Researcher: The surface this binder covers is a mostly helical patch, with both charged and hydrophobic side chains, on a glutamyl-tRNA amidotransferase from the Patescibacteria group, possibly just one domain of it.

The target sequence is: MSLRQEIFSARDNAMKTKDTAALSTLRILSSDIKNAEIVKQSELNDTEVLAVIAKQVKQLKDAAKEFAAGGRDDLVTQNNEEIALLSAYLPAELSDAAIQEHIDATLAELGDDADMGKAMAAVMKRVAGQADGARVRALLQQSLH

The starting minibinder, 92 residues long, is: MSLWEKAFELLIEFLEEQIKKSKSDEFRKIYEAIRENAEENLEEGKELIEDAEEDDDEEEKEEAIEMLYRILARIAALALAVYLADQAEQAQ

Backbone model:
């Protein structure tokens, strides 16, 4: 069963069991999947569905930071519940320590030829989508001086 | 007609207008797909609200309306992006 089908089935189950929080989260995710399919003019594959989920999680995390800064802890809690549900579909994110290990190994392999572009490309290949590019870039900049 | 329904109807009317006015078969197909998605969500939204009203569950109803506004915003954002791309291509 494709990830697309798993999500649509989970949405339908949330409807049947009257799990309103899960239903809301999964219908909104389904809407973003449908919008991407409209642009693509075909069904999303699993990789593309994961990208939609990851984008939503990033947006919810960014919004939670703004809500926290504005003193709206109620909205932070609401966003964290959605993030938890959606993150269950994603591969686990690497810790900064795990990312640093990949960076150190990449820089050792490149030696004197290491520059930001070569190192970034090689590290992103090693982490295989389990780390945000901005996080990798920040850590890599520190390692390169 | 409730406010959330009016909002969906206005988006659908906007899309119907763009379907008539667009000079691009490609953009017209995209507008049609967006309109169909908006119509499905309007109809499913009505069913969801009716179910909440039958259960006499005001919290369920309010949560459904909030969800429908969030879905509307996503569809409208796509509709706007497509419209702006269509206008830019025609304005060459």
């Amino acid at each position: 069963m494709s990830l697309r089908q798993e999500i649509f089935s989970a949405r339908d189950n949330a409807m049947k069991t009257k799990d309103t929080a899960a239903l809301s989260t999964l219908r909104i995710l389904s809407s973003d999947i449908k919008n991407a399919e409209i642009v693509k003019q075909s069904e999303l594959n699993d990789t593309e569905v994961l990208a939609v989920i990851a984008k939503q999680v990033k947006q919810l995390k960014d919004a939670a930071k703004e809500f926290a800064a504005g003193g709206r802890d109620d909205l932070v809690t609401q966003n964290n519940e959605e993030i938890a549900l959606l993150s269950a579909y994603l591969p686990a994110e690497l810790s900064d320590a795990a990312i640093q290990e990949h960076i150190d190994a990449t820089l050792a392999e490149l030696g004197d030829d290491a520059d930001m572009g070569k190192a970034m490309a090689a590290v992103m290949k090693r982490v295989a989508g389990q780390a945000d590019g901005a996080r990798v870039r920040a850590l890599l900049q520190q390692s390169l001086h | 007609m409730s406010l959330w329904e009016k909002a969906f109807e206005l988006l659908i009317e906007f899309l119907e207008e763009q379907i008539k006015k667009s000079k691009s078969d490609e953009f017209r197909k995209i507008y049609e797909a967006i309109r169909e998605n908006a119509e499905e969500n309007l109809e499913e939204g009505k069913e969801l609200i009716e179910d909440a009203e039958e259960d006499d569950d005001e919290e369920e109803k309010e949560e459904a309306i909030e969800m429908l506004y969030r879905i509307l915003a996503r569809i409208a954002a796509l509709a706007l992006a497509v419209y702006l791309a269509d206008q830019a291509e025609q304005a060459q």

How do they meet?

Modeller: The binder's second helix runs past the target's Ile38, Asn35, Lys34, Arg27, Met15 and Lys18. Its third lies along the target's stretch from Thr20 to Ile38 and also reaches Glu82. All the structures and binding effects here come from prediction, not from laboratory measurement. Each variant is compared with the parent sequence, meaning the best design so far.

Researcher: Does the binder edit M67Q strengthen or weaken the complex?

Modeller: It is predicted to weaken it greatly. Met67, on the third helix, rests against the target's Ser24, Arg27 and Ile28. Gln67 hydrogen-bonds to Ser24 and keeps Ile28, but leaves Arg27. The binder's Leu48 also loses the target's Met15, and its Glu63 loses a hydrogen bond to Thr20. A long side chain with a polar tip may fit this site poorly.

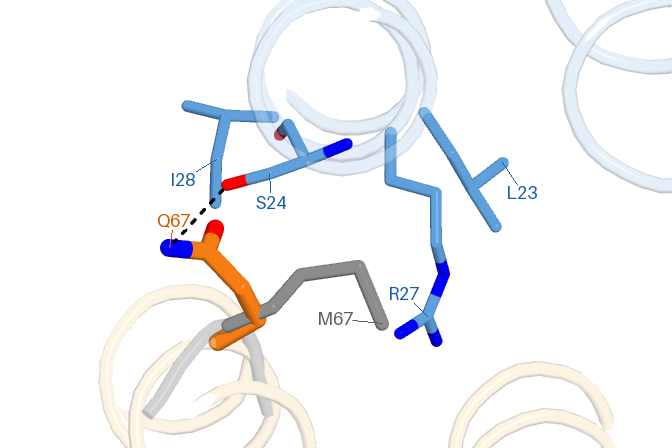
M67Q beside the target's Leu23, Ser24, Arg27 and Ile28, with the old side chain gray, the new one orange and target residues blue. Only one of the repeated predictions is pictured each time, with dashes for its possible hydrogen bonds; the text counts only contacts that most of the models share.

Researcher: Summarise the binding consequence of E66N.

Modeller: Predicted binding is essentially unaltered. Neither Glu66 nor Asn66, on the third helix, makes lasting contact with the target, so removing the charge seems to cost nothing.

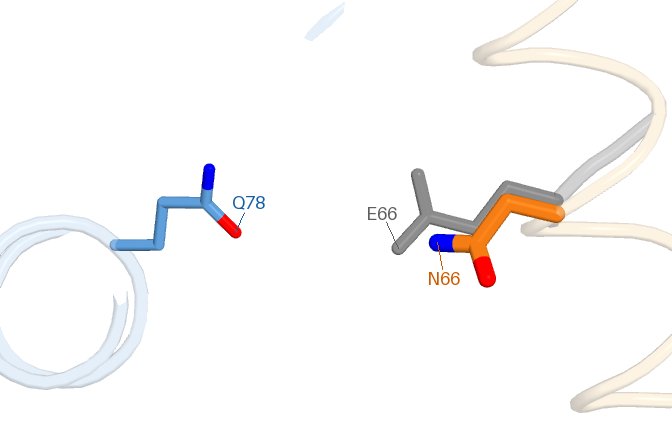
E66N, shown with the target's Gln78.

Researcher: Is the E40R variant predicted to bind more strongly?

Modeller: No, it appears to bind more weakly. Glu40, on the second helix, forms a salt bridge with the target's Lys34. Arg40 gives that up and puts a positive charge near the target's Arg11, so repulsion is a likely cause.

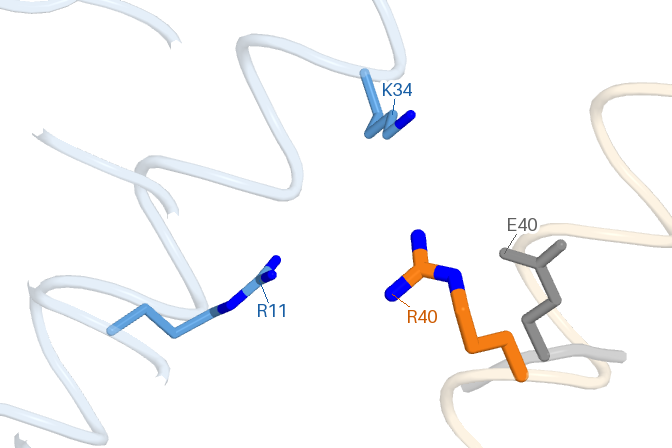
E40R, shown with the target's Arg11 and Lys34.

Researcher: Does E40D strengthen or weaken the complex?

Modeller: It does neither in the prediction. The shorter Asp40 has no stable partner on the target, and the binder's Leu48 slips off Met15. The bridge to the target's Lys34 therefore looks dispensable, which suggests that arginine's problem is the positive charge it brings.

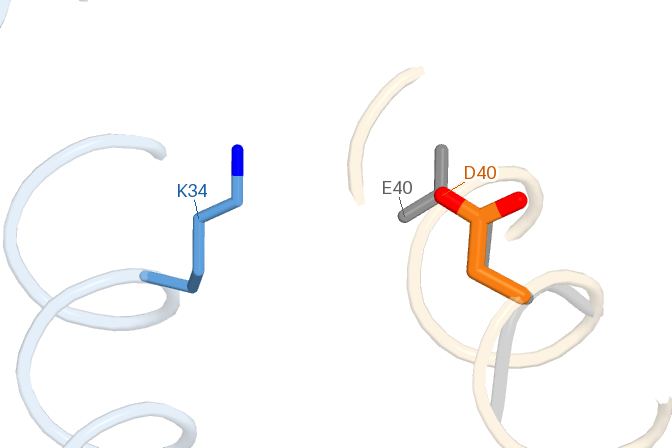
E40D, shown with the target's Lys34.

Researcher: What is the binding consequence of E66S?

Modeller: No real change is expected. The small, polar Ser66 stays clear of the target, as Glu66 does, so there is little to gain or lose.

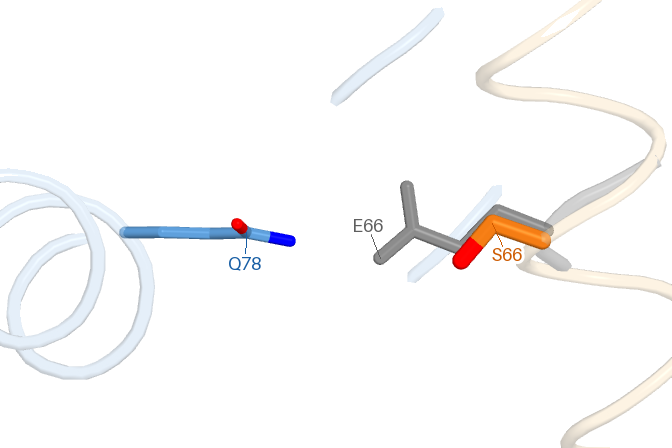
E66S, shown with the target's Gln78.

Researcher: Is I75L predicted to bind more strongly?

Modeller: No, the prediction is weaker binding. Ile75, on the third helix, only grazes the target's Ser31 and Asn35, and Leu75 grazes Asn35 alone. Elsewhere, the binder's Ile71 loses Ile28, its Arg74 loses a backbone hydrogen bond with Asn35, and its Leu48 loses Met15. Moving the side chain's branch point may disturb how the neighbours sit against the target.

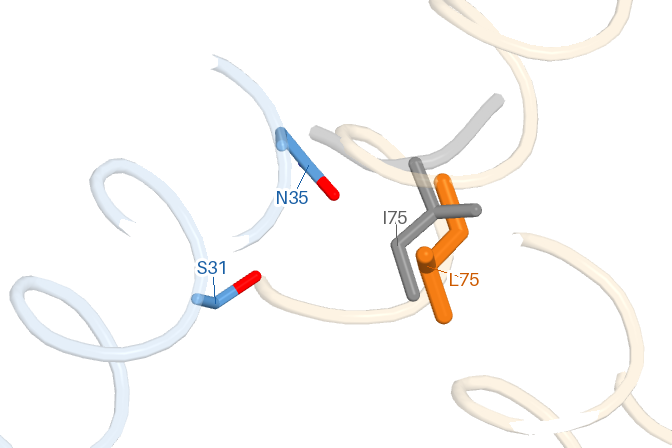
I75L, shown with the target's Ser31 and Asn35.

Researcher: Does M67Y strengthen or weaken the complex?

Modeller: It weakens the modelled complex by a large margin. Tyr67 hydrogen-bonds to the target's Arg27 and touches Ile28, but gives up methionine's contact with Ser24. The binder's Leu48, Glu63 and Ile71 lose Met15, Thr20 and Ser31, respectively. The ring is probably too bulky to let the helices settle together.

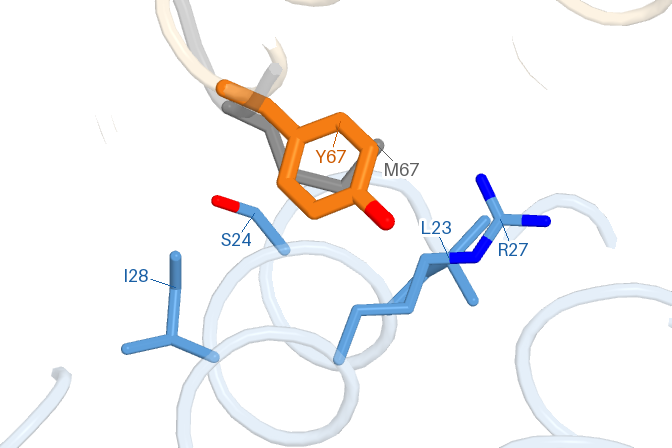
M67Y, shown with the target's Leu23, Ser24, Arg27 and Ile28.

Researcher: Summarise the effect of I71Y on binding.

Modeller: Predicted binding is sharply reduced. Ile71, on the third helix, nestles against the target's Arg27, Ile28 and Ser31. With tyrosine there, the binder cannot be placed reliably, so I can't describe new contacts. A plausible inference is that this central site has no room for a large ring.

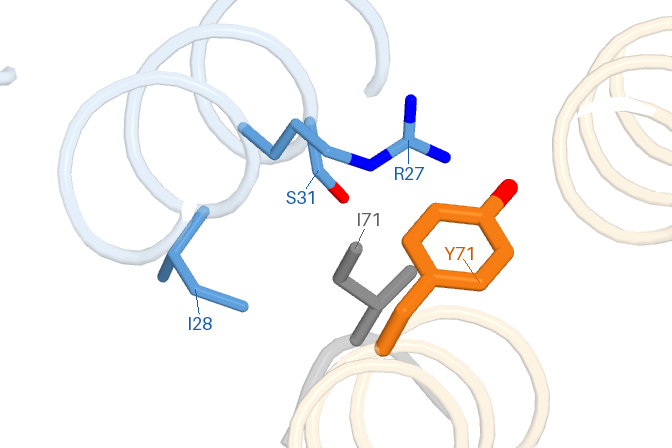
I71Y, shown with the target's Arg27, Ile28 and Ser31.

Researcher: Is M67T predicted to bind more strongly?

Modeller: Yes, it appears to. Thr67 keeps methionine's contacts with the target's Ser24, Arg27 and Ile28 and adds a hydrogen bond to Ser24. The binder's Glu44 gains Met15, Glu63 gains Ser24, and Leu48 shifts from Met15 to Leu23, though Arg74 loses its backbone hydrogen bond with Asn35. Glutamine also bonds to Ser24, so the advantage probably lies in offering that bond from a compact side chain with a methyl group for packing. M67T joins the parent sequence.

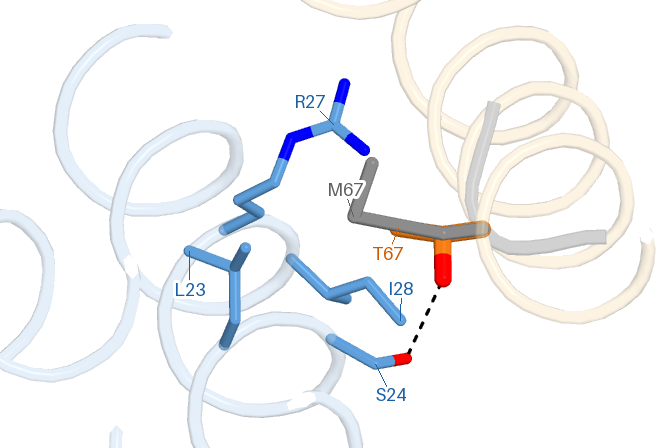
M67T, shown with the target's Leu23, Ser24, Arg27 and Ile28.

Researcher: Does T67D strengthen or weaken that complex?

Modeller: It is predicted to weaken it. Asp67 retains threonine's hydrogen bond to the target's Ser24 but no longer lies against Arg27 or Ile28. Being short and polar is apparently not enough, and a carboxylate is a poor neighbour for isoleucine. Thr67 stays.

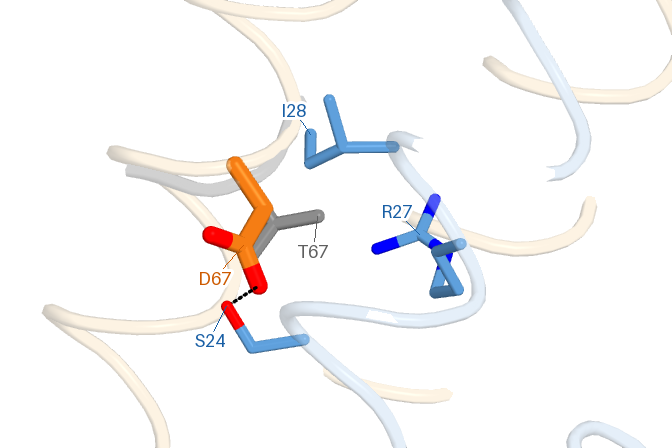
T67D, shown with the target's Ser24, Arg27 and Ile28.

Researcher: What does A64F do to binding?

Modeller: It leaves predicted binding about the same. Ala64, on the third helix, just brushes the target's Arg27, whereas Phe64 reaches Thr20 and Leu23. The binder's Glu60 and Glu63 also gain hydrogen bonds to Thr20 and Ser24, respectively. There seems to be room for a ring, but the contacts don't explain why nothing is gained. Ala64 stays.

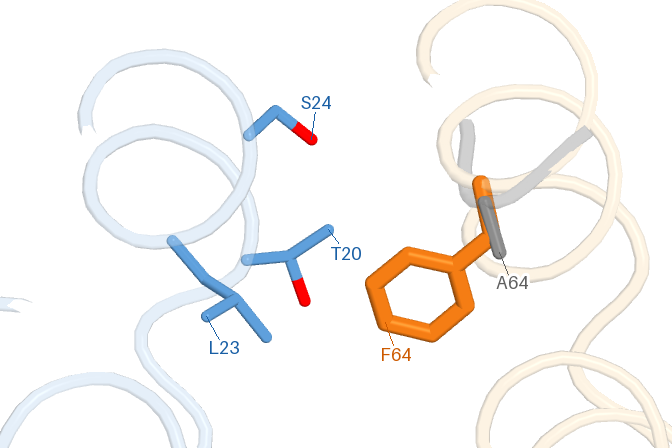
A64F, shown with the target's Thr20, Leu23 and Ser24.

Researcher: Is A33G predicted to bind more strongly?

Modeller: Yes, the prediction is stronger binding. Ala33, on the second helix, sits against the target's Ile38, which Gly33 hardly reaches. The binder's Ile30 now meets Ile38, while Leu78 leaves it. The binder's Asn37 gains a hydrogen bond to the backbone of Ser31, and Arg74 gains one to Gln59. Glycine usually destabilises a helix, but removing the methyl group may let this one sit more snugly. A33G is carried forward alongside M67T.

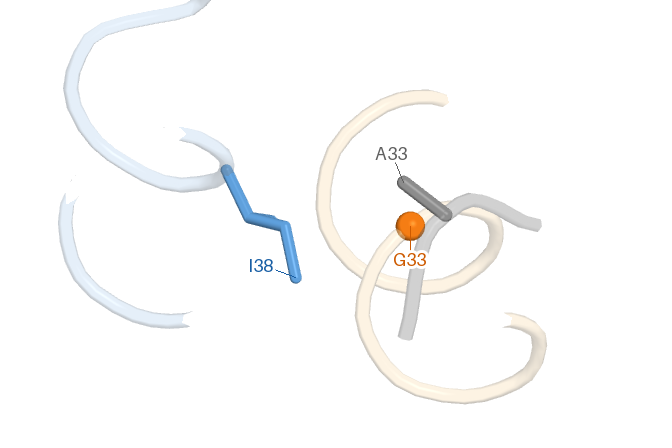
A33G, shown with the target's Ile38.

Researcher: Does E44L strengthen or weaken the complex?

Modeller: Neither, as modelled. Glu44, on the second helix, touches the target's Met15 and forms a salt bridge with Arg27. Leu44 leans on both without the charge pairing, and the binder's Glu63 gains a hydrogen bond to Thr20. Nonpolar contact may roughly repay the lost bridge. Glu44 stays.

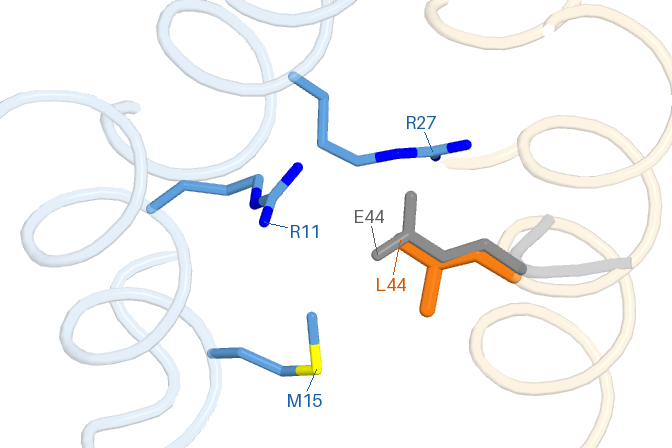
E44L, shown with the target's Arg11, Met15 and Arg27.

Researcher: Summarise the binding consequence of L78V.

Modeller: Computed binding is about level. In the parent sequence, Leu78 on the third helix touches the target's Asn35 and Val39, and the shorter Val78 reaches only Asn35. The binder's Ile34, Asp55 and Ile71 also lose Ile38, Lys18 and Ser31, respectively. The contacts don't explain why these losses are tolerated.

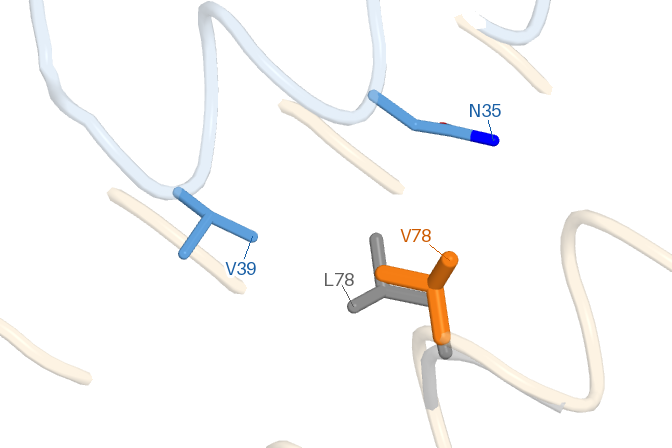
L78V, shown with the target's Asn35 and Val39.

Researcher: Is E66T predicted to bind more strongly?

Modeller: No, it appears comparable. Glu66 now skims the target's Gln78, and Thr66 makes no persistent contact. As with asparagine and serine, this position seems to contribute little.

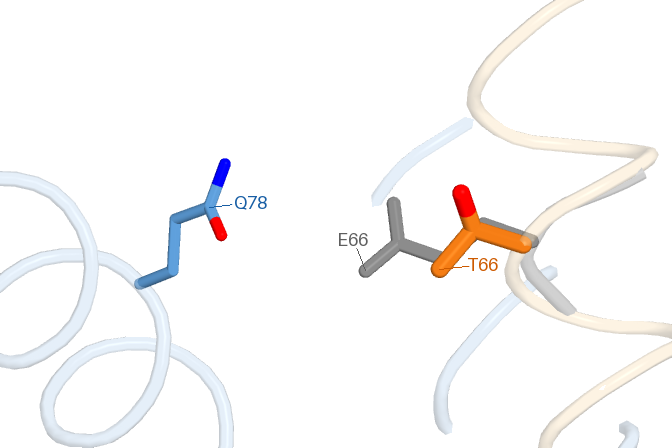
E66T, shown with the target's Gln78.

Researcher: Does E63I strengthen or weaken the complex?

Modeller: It is expected to do neither. Glu63, on the third helix, lies against the target's Thr20 and Ser24. Ile63 keeps only Thr20, and the binder's Glu60 loses its own contact with that residue. This end of the interface appears forgiving.

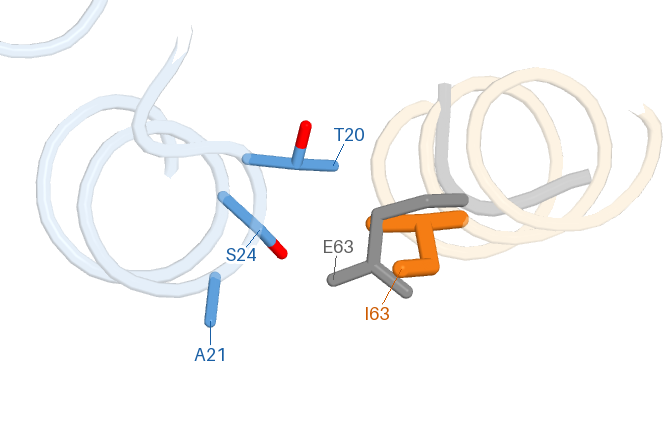
E63I, shown with the target's Thr20, Ala21 and Ser24.

Researcher: What is the consequence of T67M, which restores methionine with Gly33 in place?

Modeller: Predicted binding is reduced. Met67 still touches the target's Ser24, Arg27 and Ile28 but lacks threonine's hydrogen bond to Ser24. The binder's Glu44 loses Met15, Glu63 loses Ser24, and Asn37 loses its bond to the backbone of Ser31. Threonine is thus favored with either alanine or glycine at position 33, and it stays.

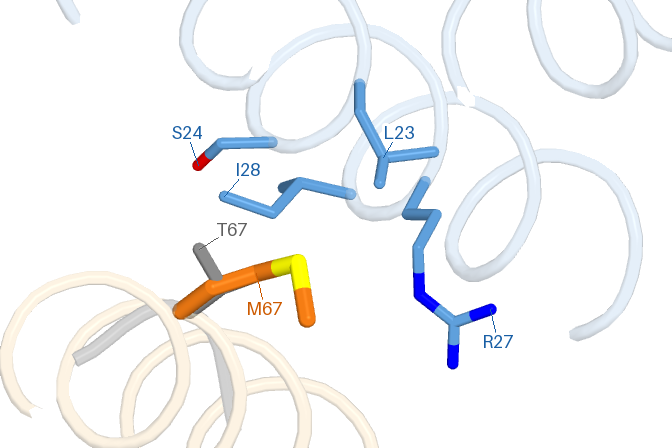
T67M, shown with the target's Leu23, Ser24, Arg27 and Ile28.

Researcher: Is E40D predicted to bind more strongly in this parent sequence?

Modeller: No, it again appears comparable. Glu40's salt bridge with the target's Lys34 gives way to a glancing contact from Asp40. This supports the idea that the bridge itself adds little.

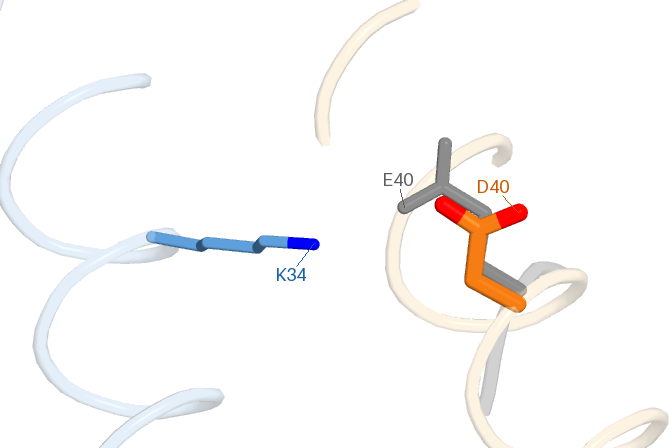
E40D, shown with the target's Lys34.

Researcher: Does D55N strengthen or weaken the complex?

Modeller: The prediction shows neither. Asp55, on the second helix, forms a salt bridge with Lys18 in a target loop, which the neutral Asn55 only brushes. The binder's Asp51, one helical turn away, takes over the pairing and may compensate. Asp55 stays.

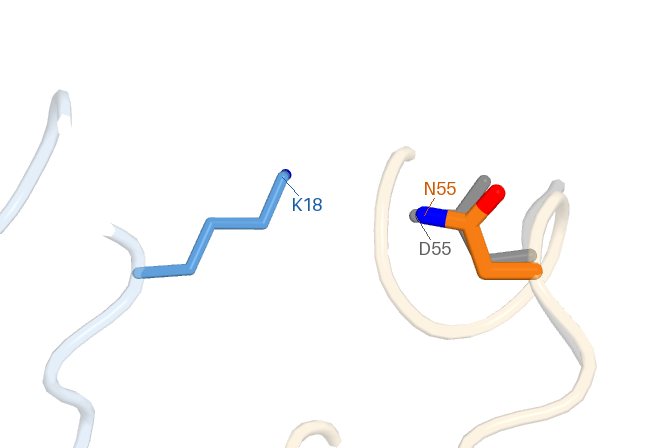
D55N, shown with the target's Lys18.

Researcher: Which design is best overall?

Modeller: The one carrying M67T and A33G. It is predicted to bind far better than the starting design, and its interface is modelled with confidence.

Its sequence is: MSLWEKAFELLIEFLEEQIKKSKSDEFRKIYEGIRENAEENLEEGKELIEDAEEDDDEEEKEEAIETLYRILARIAALALAVYLADQAEQAQ

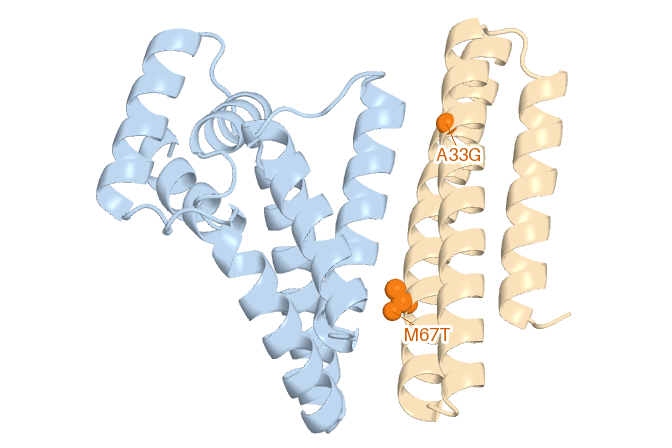
The whole final complex, with the target pale blue, the binder pale orange and the side chains that differ from the start as orange spheres.

Researcher: So what does this target want from a binder?

Modeller: The predictions favor a close fit of the third helix against the target's Ser24, Arg27, Ile28 and Ser31. Binder position 67 does best with threonine, which combines a hydrogen bond with compact packing. Methionine, aspartate, glutamine and tyrosine are all less favored there. Position 71 suits isoleucine rather than a bulky tyrosine, and position 75 prefers isoleucine to leucine.

On the second helix, they favor glycine over alanine at 33, with the binder's hydrophobic Ile30 and Ile34 covering the target's Ile38. The binder's Asn37 hydrogen-bonds to Ser31 and Asn35, its Leu48 meets Leu23 and Arg27, and its Arg70 and Arg74 both touch Ile28 while pairing with Glu82 and Asp32, respectively. No variant changes those supporting residues, so their importance is inferred from contacts alone.

Binder positions 44, 55, 63, 64, 66 and 78 tolerate the replacements tried, without predicted gain, and position 40 accepts either acidic residue. The predictions argue mainly against large rings at 67 and 71, polar groups that sacrifice packing at 67, and a positive charge at 40, near the target's Arg11 and Lys34.